Mutating a minibinder against a Comamonas DUF3293 protein

The target is a DUF3293 domain-containing protein from Comamonas.

Target sequence: MRGHLAPTKLGRHTLNLTGMQDTQLPSSLQQAYHRAEYRVHDQSGLDWRLQVDRLQPLLLTHYSAHQVDCASFLTACNPRGQLLSDADNARRMQQLRQTLRVGAWIFSEGQGLDPQGLWPGEASVLIWGMDAPTARAWGEQWEQNAVLWCGADAIPQLLWLR

Starting minibinder: LNLNERISKEDVFKIFEKLIKLYNAPESEEFLDFLQDYMEGKESVTYKTLFILIPTFLNVVKFFYKKEAKKKKQ

The predicted pose of the binder on its target:
């Protein structure tokens, strides 16, 4: 987003043209999403991570390999931030992967992690070629608070859905 | 060259410091930040990994030059 957060209307936190930090979630939850590690388990055997607002050069190499210019990191676990059982989360992730396969999406396995270990990991996927509007729609379908979207500049950004 | 042989973390950084100087790369802090993060907790990597990281560095250099060219055309 090149715009800035400007209060153009009374009592509202909104963007002028494109607002990426406009959310009503508690500050502590927002910070948890920002400090999280978004690990990627790619087919080459490298394990690497995405971090919010930090250049990840490996995205550029993988974009070239997949002939895409964006990617979306998504989980089906713990909808609305509400902890589900491992069995329920596994079932939701199986459904997500099946939906991706039906849509012929190419994706890598991943995991969201708390670097302080205060939050259990969440199985996730990195979906190659999914643009930001589509990433928002999928995150909403799976009832997530946010998705992590990576554009052509290889700098992951949080897209708040709530 | 055996791609499964390992190169030390120290030698990896020496290689990229030389590459940054050779290419006069203006985004060197961003790539070094990435490299430091990638190497955290590792004492070495395989040559296979190194040969993925070198083209990755070149992709960053290429992207930055394109971004600077677009800025000048605004």
């Amino acid at each position: 987003m090149r715009g800035h957060l400007a209060p153009t209307k009374l009592g509202r936190h909104t963007l002028n043209l494109t607002g990426m930090q406009d959310t009503q979630l508690p500050s502590s939850l927002q910070q948890a999403y920002h400090r999280a590690e978004y690990r990627v388990h790619d087919q080459s055997g490298l394990d690497w991570r995405l971090q919010v607002d930090r250049l990840q050069p490996l995205l550029l190499t993988h974009y070239s390999a997949h002939q895409v210019d964006c990617a979306s990191f998504l989980t089906a676990c713990n909808p609305r931030g509400q902890l589900l059982s491992d069995a329920d989360n596994a079932r939701r992730m199986q459904q997500l992967r099946q939906t991706l396969r039906v849509g012929a999406w190419i994706f890598s396995e991943g995991q969201g992690l708390d670097p302080q270990g205060l939050w259990p990991g969440e199985a996730s996927v990195l979906i190659w070629g999914m643009d930001a509007p589509t990433a928002r729609a999928w995150g909403e379908q799976w009832e997530q608070n946010a998705v992590l979207w990576c554009g052509a500049d290889a700098i992951p950004q949080l897209l708040w859905l709530r | 060259l055996n791609l499964n042989e390992r190169i030390s973390k120290e030698d990896v950084f020496k290689i990229f410091e030389k590459l940054i100087k050779l290419y006069n790369a203006p985004e060197s802090e961003e790539f070094l930040d990435f490299l430091q993060d990638y190497m955290e907790g590792k004492e070495s990597v395989t040559y296979k990994t190194l040969f993925i990281l070198i083209p990755t560095f070149l992709n960053v250099v290429k992207f930055f030059y394109k971004k600077e060219a677009k800025k000048k055309k605004q």

Every structure and binding outcome here is a computed prediction, and none comes from an assay.

Good or bad for binding: F34M+Y38R? In the starting binder, our template, Phe34 rests against the target's Gln56, Pro57 and Leu58, and Tyr38 against its Leu46.

Prediction: Very bad. The design has no reliable bound structure. Trading aromatic rings for a flexible chain and a charge probably suits this greasy patch poorly, though either mutation could be responsible.

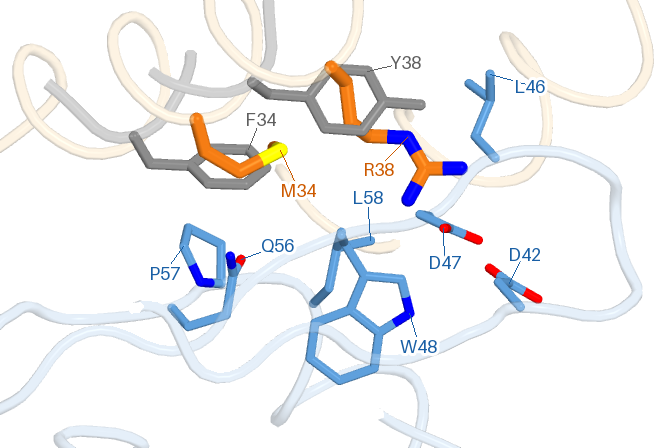
F34M+Y38R near the target's Leu46, Pro57 and Leu58, with old side chains in gray, new ones in orange and target residues in blue. Here and below, any dashes link polar atoms that lie close in one sampled model; the text follows the consensus of the predictions, so the two can differ.

Suppose P55E+T56I were present. The binder's Pro55 grazes the target's Thr61, while its Thr56 nestles against the target's Pro57 and Leu58 and hydrogen-bonds to Thr61. Would the design be a poorer binder?

Prediction: Yes, a far poorer one, with no dependable placement on the target. Isoleucine lacks threonine's hydroxyl, so the lost hydrogen bond is one suspect.

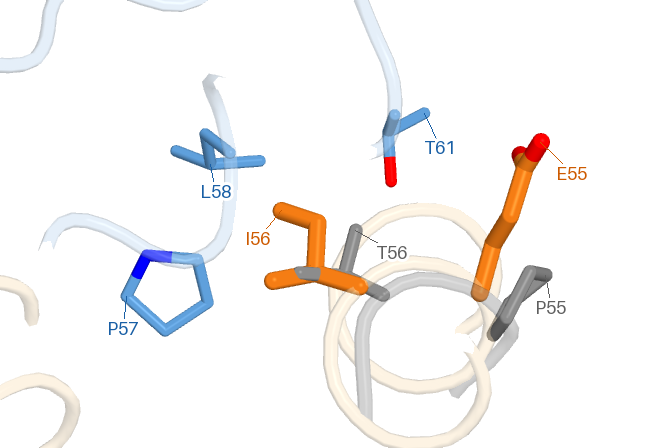
P55E+T56I laid onto the template's pose, beside the target's Pro57, Leu58 and Thr61.

What happens to binding if we go with D37P+Y38W? The binder's Asp37 forms a salt bridge with the target's Arg49, and Tyr38 leans on the target's Leu46.

Prediction: It gets much weaker. Trp38 still meets the target's Leu46 and adds a hydrogen bond to the backbone of Asp47, but Pro37 makes no lasting contact. Losing the salt bridge and putting proline inside a helix may outweigh anything tryptophan offers.

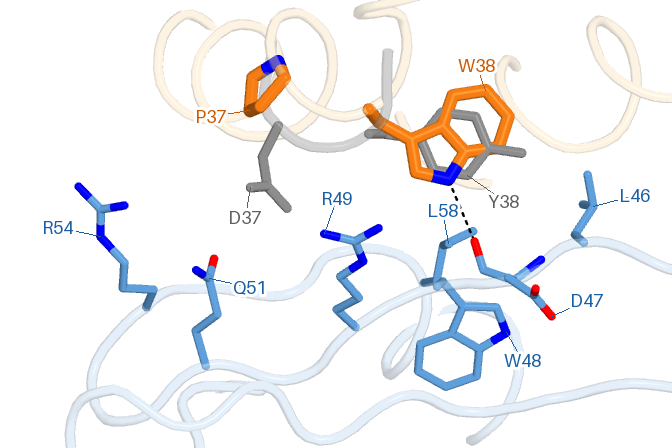
D37P+Y38W with the target's Leu46, Asp47 and Arg49.

Does P55A+T56I improve on the template's binding? Here the binder gives up Pro55, at the edge of the target's Thr61, and Thr56, which bonds to that residue and touches Pro57 and Leu58.

Prediction: No, binding declines sharply, and no convincing complex emerges. T56I has now fared badly with two different partners, which casts suspicion on the isoleucine.

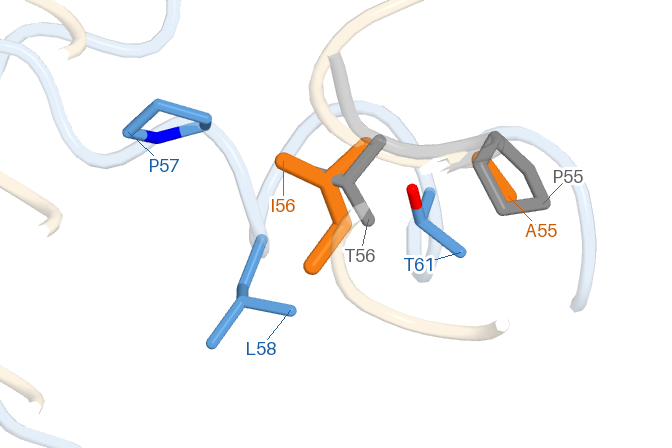
P55A+T56I overlaid on the template's pose, with the target's Pro57, Leu58 and Thr61.

Would I52F tighten or loosen the grip on the target? Ile52, in the binder's third helix, sits against Leu46 on a target strand.

Prediction: Loosen it considerably. Phe52 keeps that contact and also reaches the target's Leu58, Thr61 and His62, so a loss of contacts is not the explanation. The larger ring may crowd the space where the proteins meet.

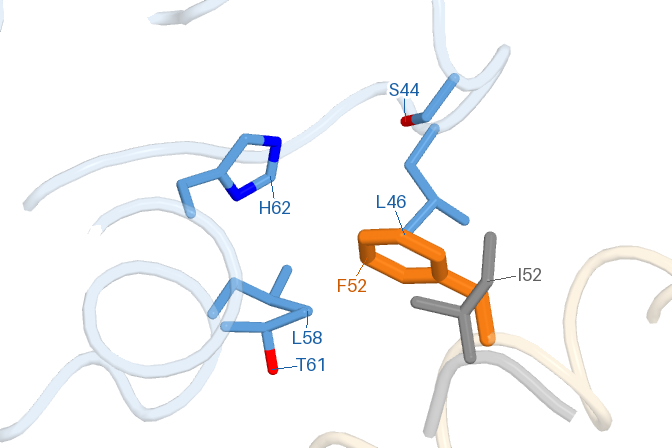
I52F among the target's Leu46, Leu58, Thr61 and His62.

Is D37S+E40I deleterious to binding? The binder's Asp37 pairs with the target's Arg49, which Glu40, on a binder loop, only brushes.

Prediction: Yes, deleterious. Ser37 just skims the target's Gln51, and Ile40 has no stable contact. Removing both negative charges near Arg49 is the likely cost, especially the one in the salt bridge.

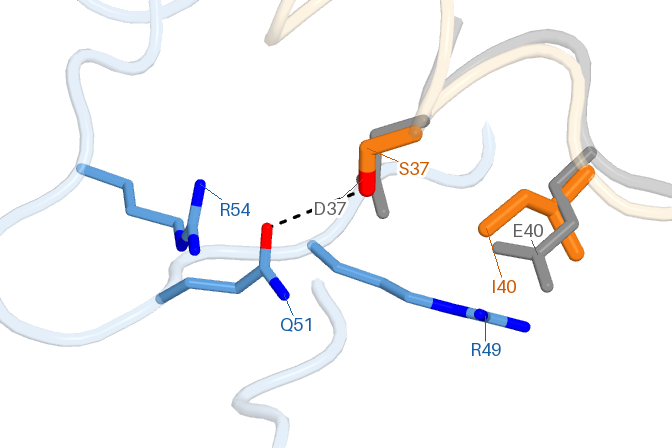
D37S+E40I near the target's Arg49, Gln51 and Arg54.

Good or bad for binding: T56K+N59T? The binder's Thr56 and Asn59 both hydrogen-bond to the target's Thr61. Thr56 also lies against the target's Pro57 and Leu58, and Asn59 against its Leu60.

Prediction: Very bad, with no trustworthy binding pose. A long, charged lysine seems ill suited to threonine's snug site, although the mutation at 59 may contribute.

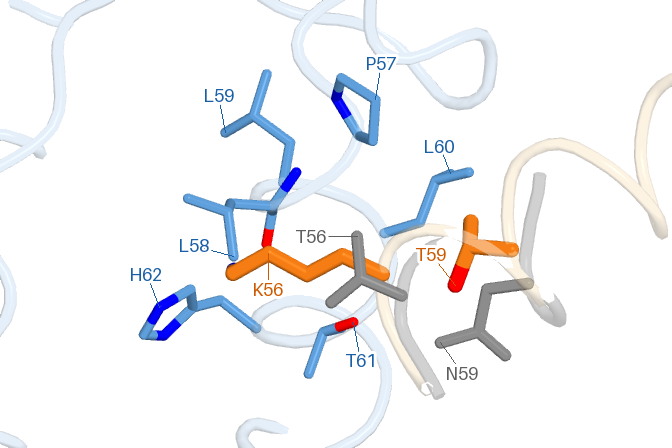
T56K+N59T placed on the template's pose, by the target's Pro57, Leu58, Leu60 and Thr61.

Suppose F34V+D37N were present, replacing the binder's ring over target residues Gln56, Pro57 and Leu58 and its charged partner for Arg49. Would binding be poorer?

Prediction: Yes, much poorer, and the binder's position becomes uncertain. Valine covers less surface than phenylalanine and asparagine cannot form a salt bridge, so both may matter.

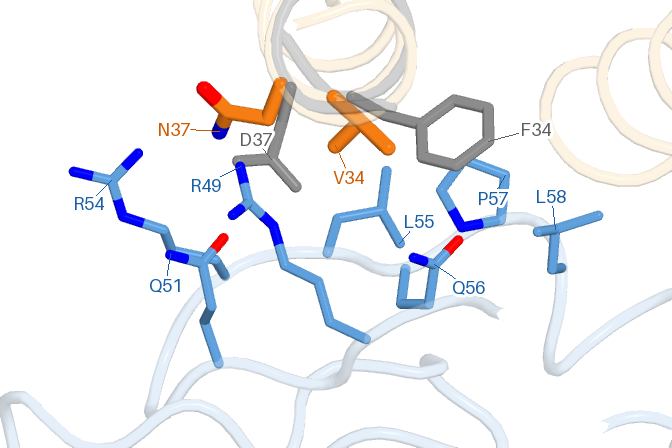
F34V+D37N with the target's Arg49, Gln56, Pro57 and Leu58.

What happens to binding if we go with Y38V+F63M? The binder's Tyr38 touches the target's Leu46, and Phe63 lies on the target loop containing Ala152 and Asp153.

Prediction: It is roughly unchanged, and the template stays. Val38 hardly reaches the target's Leu46, and the binder's Ile52 loses its contact there. Met63 settles against the target's Leu60 and Asp153. Either these positions tolerate other hydrophobic side chains, or a gain offsets a loss.

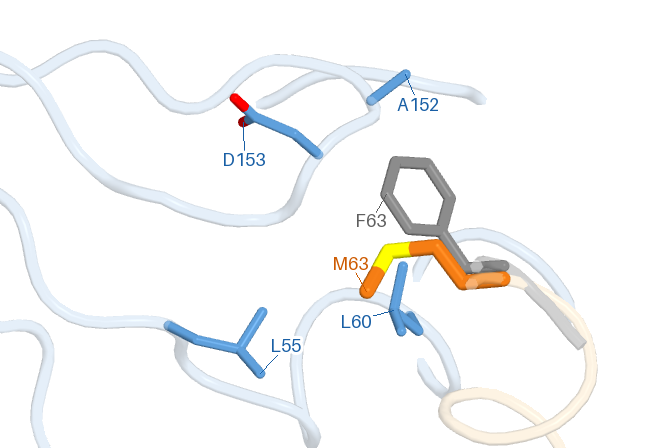
F63M beside the target's Leu60, Ala152 and Asp153.

Does F34L+E40I bind better than the template? The binder's Phe34 covers the target's Gln56, Pro57 and Leu58, while Glu40 makes glancing contact with its Arg49.

Prediction: No, binding declines steeply, and no credible complex forms. E40I was part of a milder loss earlier, so leucine is the likelier cause. Methionine, valine and leucine at 34 all accompany large losses, suggesting that the flat ring matters, though none is tested alone.

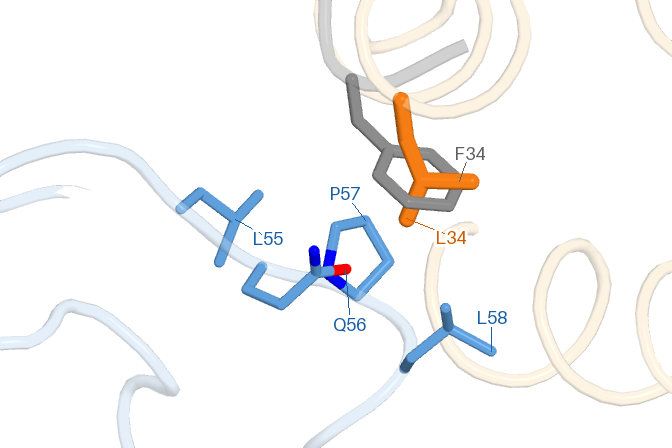
F34L against the target's Gln56, Pro57 and Leu58.

Would Y38F+N59H tighten or loosen the grip? The binder's Tyr38 contacts the target's Leu46, while Asn59 touches its Leu60 and hydrogen-bonds to its Thr61.

Prediction: Tighten it, and this design becomes the template. Phe38 now meets the target's Leu58, and His59 rests on Leu60 and Thr61 without the former hydrogen bond. A less polar ring may suit the leucine, and histidine may cover the target helix better, but the credit cannot be divided.

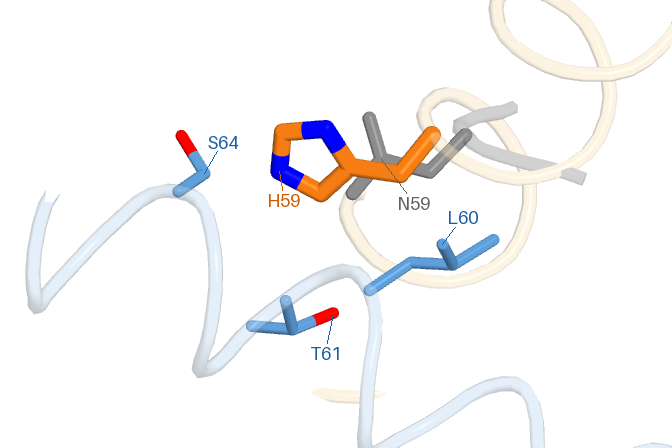
N59H next to the target's Leu60, Thr61 and Ser64.

Is S28P deleterious to binding? Ser28, early in the binder's second helix, has no consistent contact with the target.

Prediction: No, it is advantageous, and Pro28 joins the template. Proline makes no steady contact either, and the binder's Glu30 slips away from the target's Leu55, so contacts do not explain the gain. Proline often fits the first turn of a helix and may help hold this one in shape.

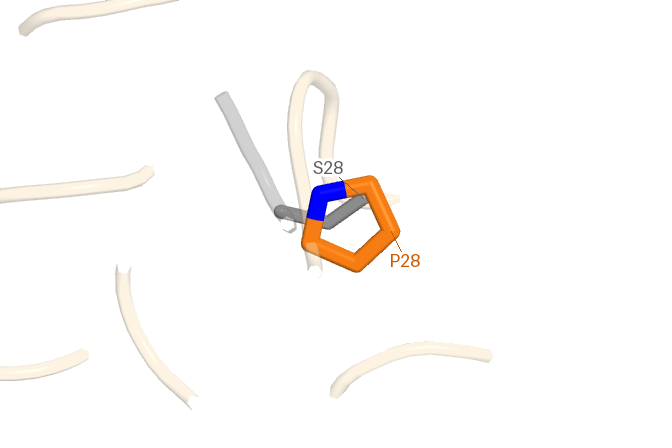
S28P, with no target residue close enough to be drawn.

Good or bad for binding: F38Y+F64Y? In the current template, Phe38 lies against the target's Leu46 and Leu58, and Phe64 against its Leu55.

Prediction: Very bad. Tyr38 only grazes the target's Leu46 and Asp47, and Tyr64 scarcely reaches its Leu55. A new hydrogen bond from the binder's Lys48 to the backbone of the target's Ser44 does not compensate. Hydroxyls probably sit poorly among these leucines, though the two mutations are not separated.

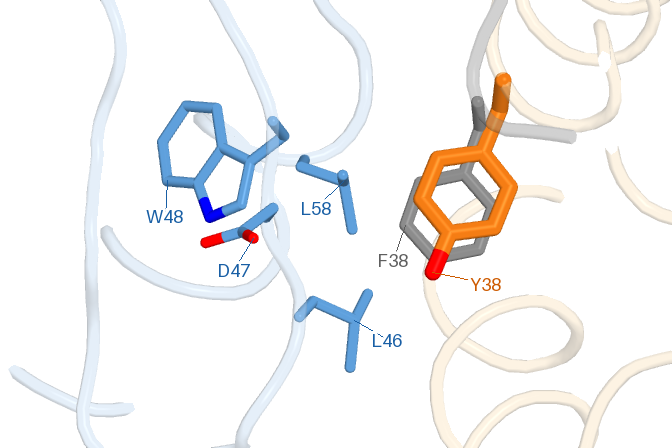
F38Y near the target's Leu46, Asp47 and Leu58.

Suppose T56N were present, in place of the threonine that touches the target's Pro57 and Leu58 and hydrogen-bonds to its Thr61. Would this be a poorer binder?

Prediction: Yes, a much poorer one. Asn56 keeps all those interactions and adds a hydrogen bond to the backbone of Pro57. The binder's Phe63 picks up the target's Leu60, while Ile52 loses Leu46. These contacts do not readily explain so large a drop, but they suggest that hydrogen bonding is not enough and threonine's compact, branched shape matters too.

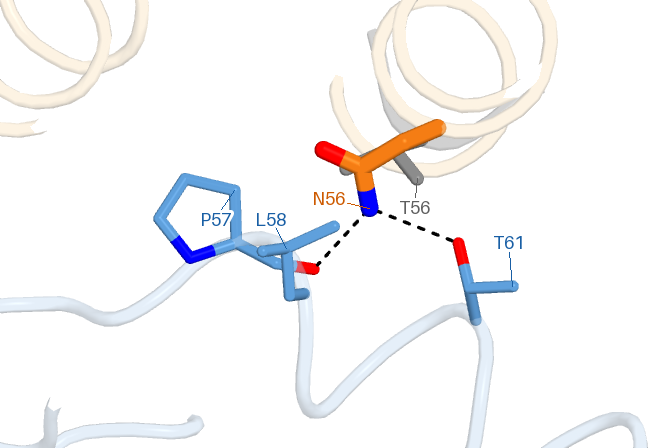
T56N with the target's Pro57, Leu58 and Thr61.

What happens to binding if we go with T56M? This puts a longer, nonpolar chain at the same binder position, facing the target's Pro57, Leu58 and Thr61.

Prediction: It gets far weaker, and the binder finds no reliable seat. This single mutation isolates the importance of Thr56. Methionine lacks the hydroxyl and is probably too long.

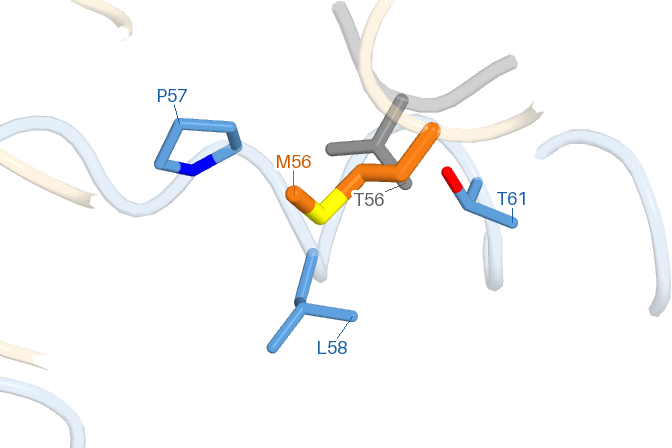
T56M superimposed on the target site formed by Pro57, Leu58 and Thr61.

Does P55Y+T56Q improve binding over the template? The binder's Pro55 lightly touches the target's Thr61, and Thr56 bonds to it while resting on Pro57 and Leu58.

Prediction: No, binding falls a long way, with no well-defined complex. Glutamine is polar but longer than threonine, so a misfit would agree with the other results at 56. The bulky tyrosine may add to it.

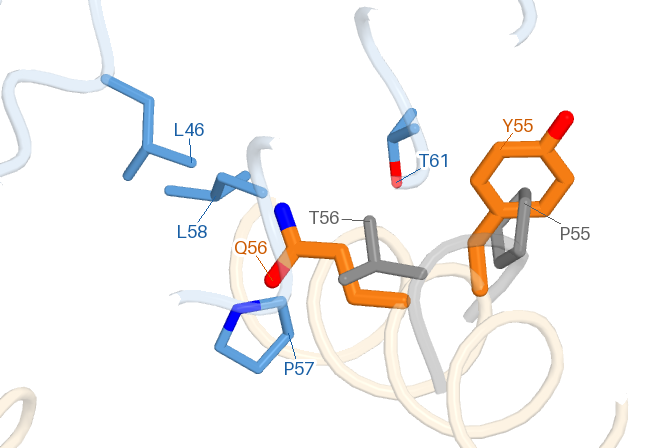
P55Y+T56Q near the target's Leu46, Pro57, Leu58 and Thr61.

Would E30V+P55E tighten or loosen the grip? The binder's Glu30 now only skims the target's Leu55, and its Pro55 only skims the target's Thr61.

Prediction: Tighten it, and both mutations enter the template. Val30 fits against the target's Leu55, Glu55 makes fuller contact with Thr61, and the binder's Phe63 gains the target's Leu60. Valine is a natural neighbor for leucine, and removing a mid-helix proline may steady the third helix, but neither effect is isolated. The result also suggests that T56I drove the earlier loss with P55E+T56I, albeit in a different template.

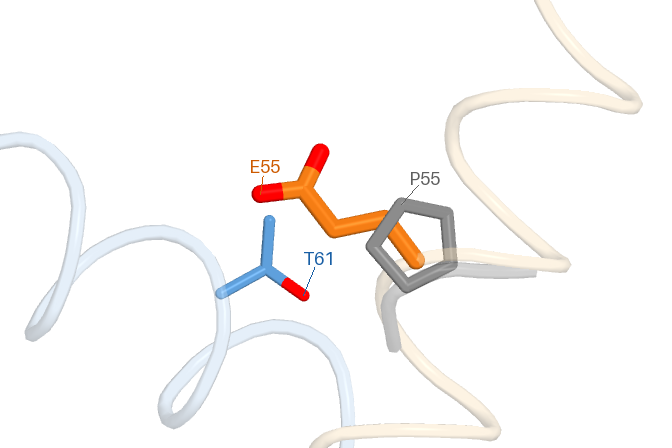
P55E beside the target's Thr61.

Is E40R+E55S deleterious to binding? The binder's Glu40 has no lasting target contact in this template, and Glu55 leans on the target's Thr61.

Prediction: No, it is about neutral, and the template stays. Arg40 brings a positive charge close to the target's Arg49, and Ser55 makes only faint contact with Thr61. Both look unfavorable, so the small effect suggests that these positions are peripheral.

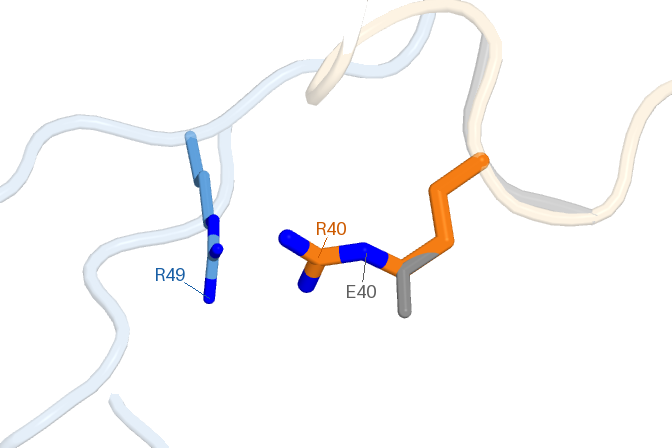
E40R near the target's Arg49.

The best design overall carries S28P+E30V+Y38F+P55E+N59H. It is predicted to bind far better than the starting binder, and its interface is modelled with confidence.

Final minibinder: LNLNERISKEDVFKIFEKLIKLYNAPEPEVFLDFLQDFMEGKESVTYKTLFILIETFLHVVKFFYKKEAKKKKQ

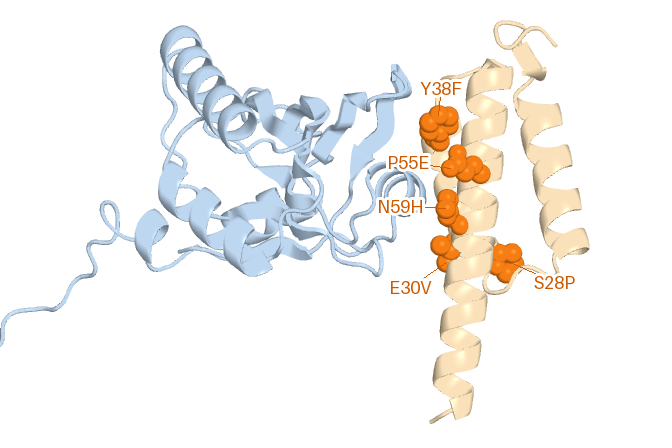
The whole final complex, with the target in pale blue, the binder in pale orange and the side chains that differ from the start as orange spheres.

The predictions favor a binder that covers the target's hydrophobic patch of Leu46, Leu55, Pro57, Leu58 and Leu60 with closely fitting side chains. The clearest preference is for threonine at binder position 56, small enough to sit against the target's Pro57 and Leu58 while hydrogen-bonding to Thr61. Beside it, the predictions favor the binder's Phe34 over the target's Gln56, Pro57 and Leu58, and an acidic Asp37 opposite the target's Arg49, although those positions are changed only in paired mutations.

Around that center, the best design uses Phe38, Thr49 and Ile52 to cover the target's Leu46, with Phe38 also reaching Leu58. The binder's Val30 meets the target's Leu55, and its Val60 meets Pro57. His59 lies across the target's Leu60 and Thr61, and Phe63 touches its Leu60 and Asp153. Away from the interface, proline is favored at binder position 28, while positions 40 and 55 appear more forgiving.

The predictions argue against replacing Thr56, putting an aliphatic chain at 34 or a bulky ring at 52, removing the charge at 37, and adding hydroxyls to the rings at 38 and 64 together. Extra contacts or hydrogen bonds do not by themselves improve predicted binding, and the fit of each side chain appears to count for more.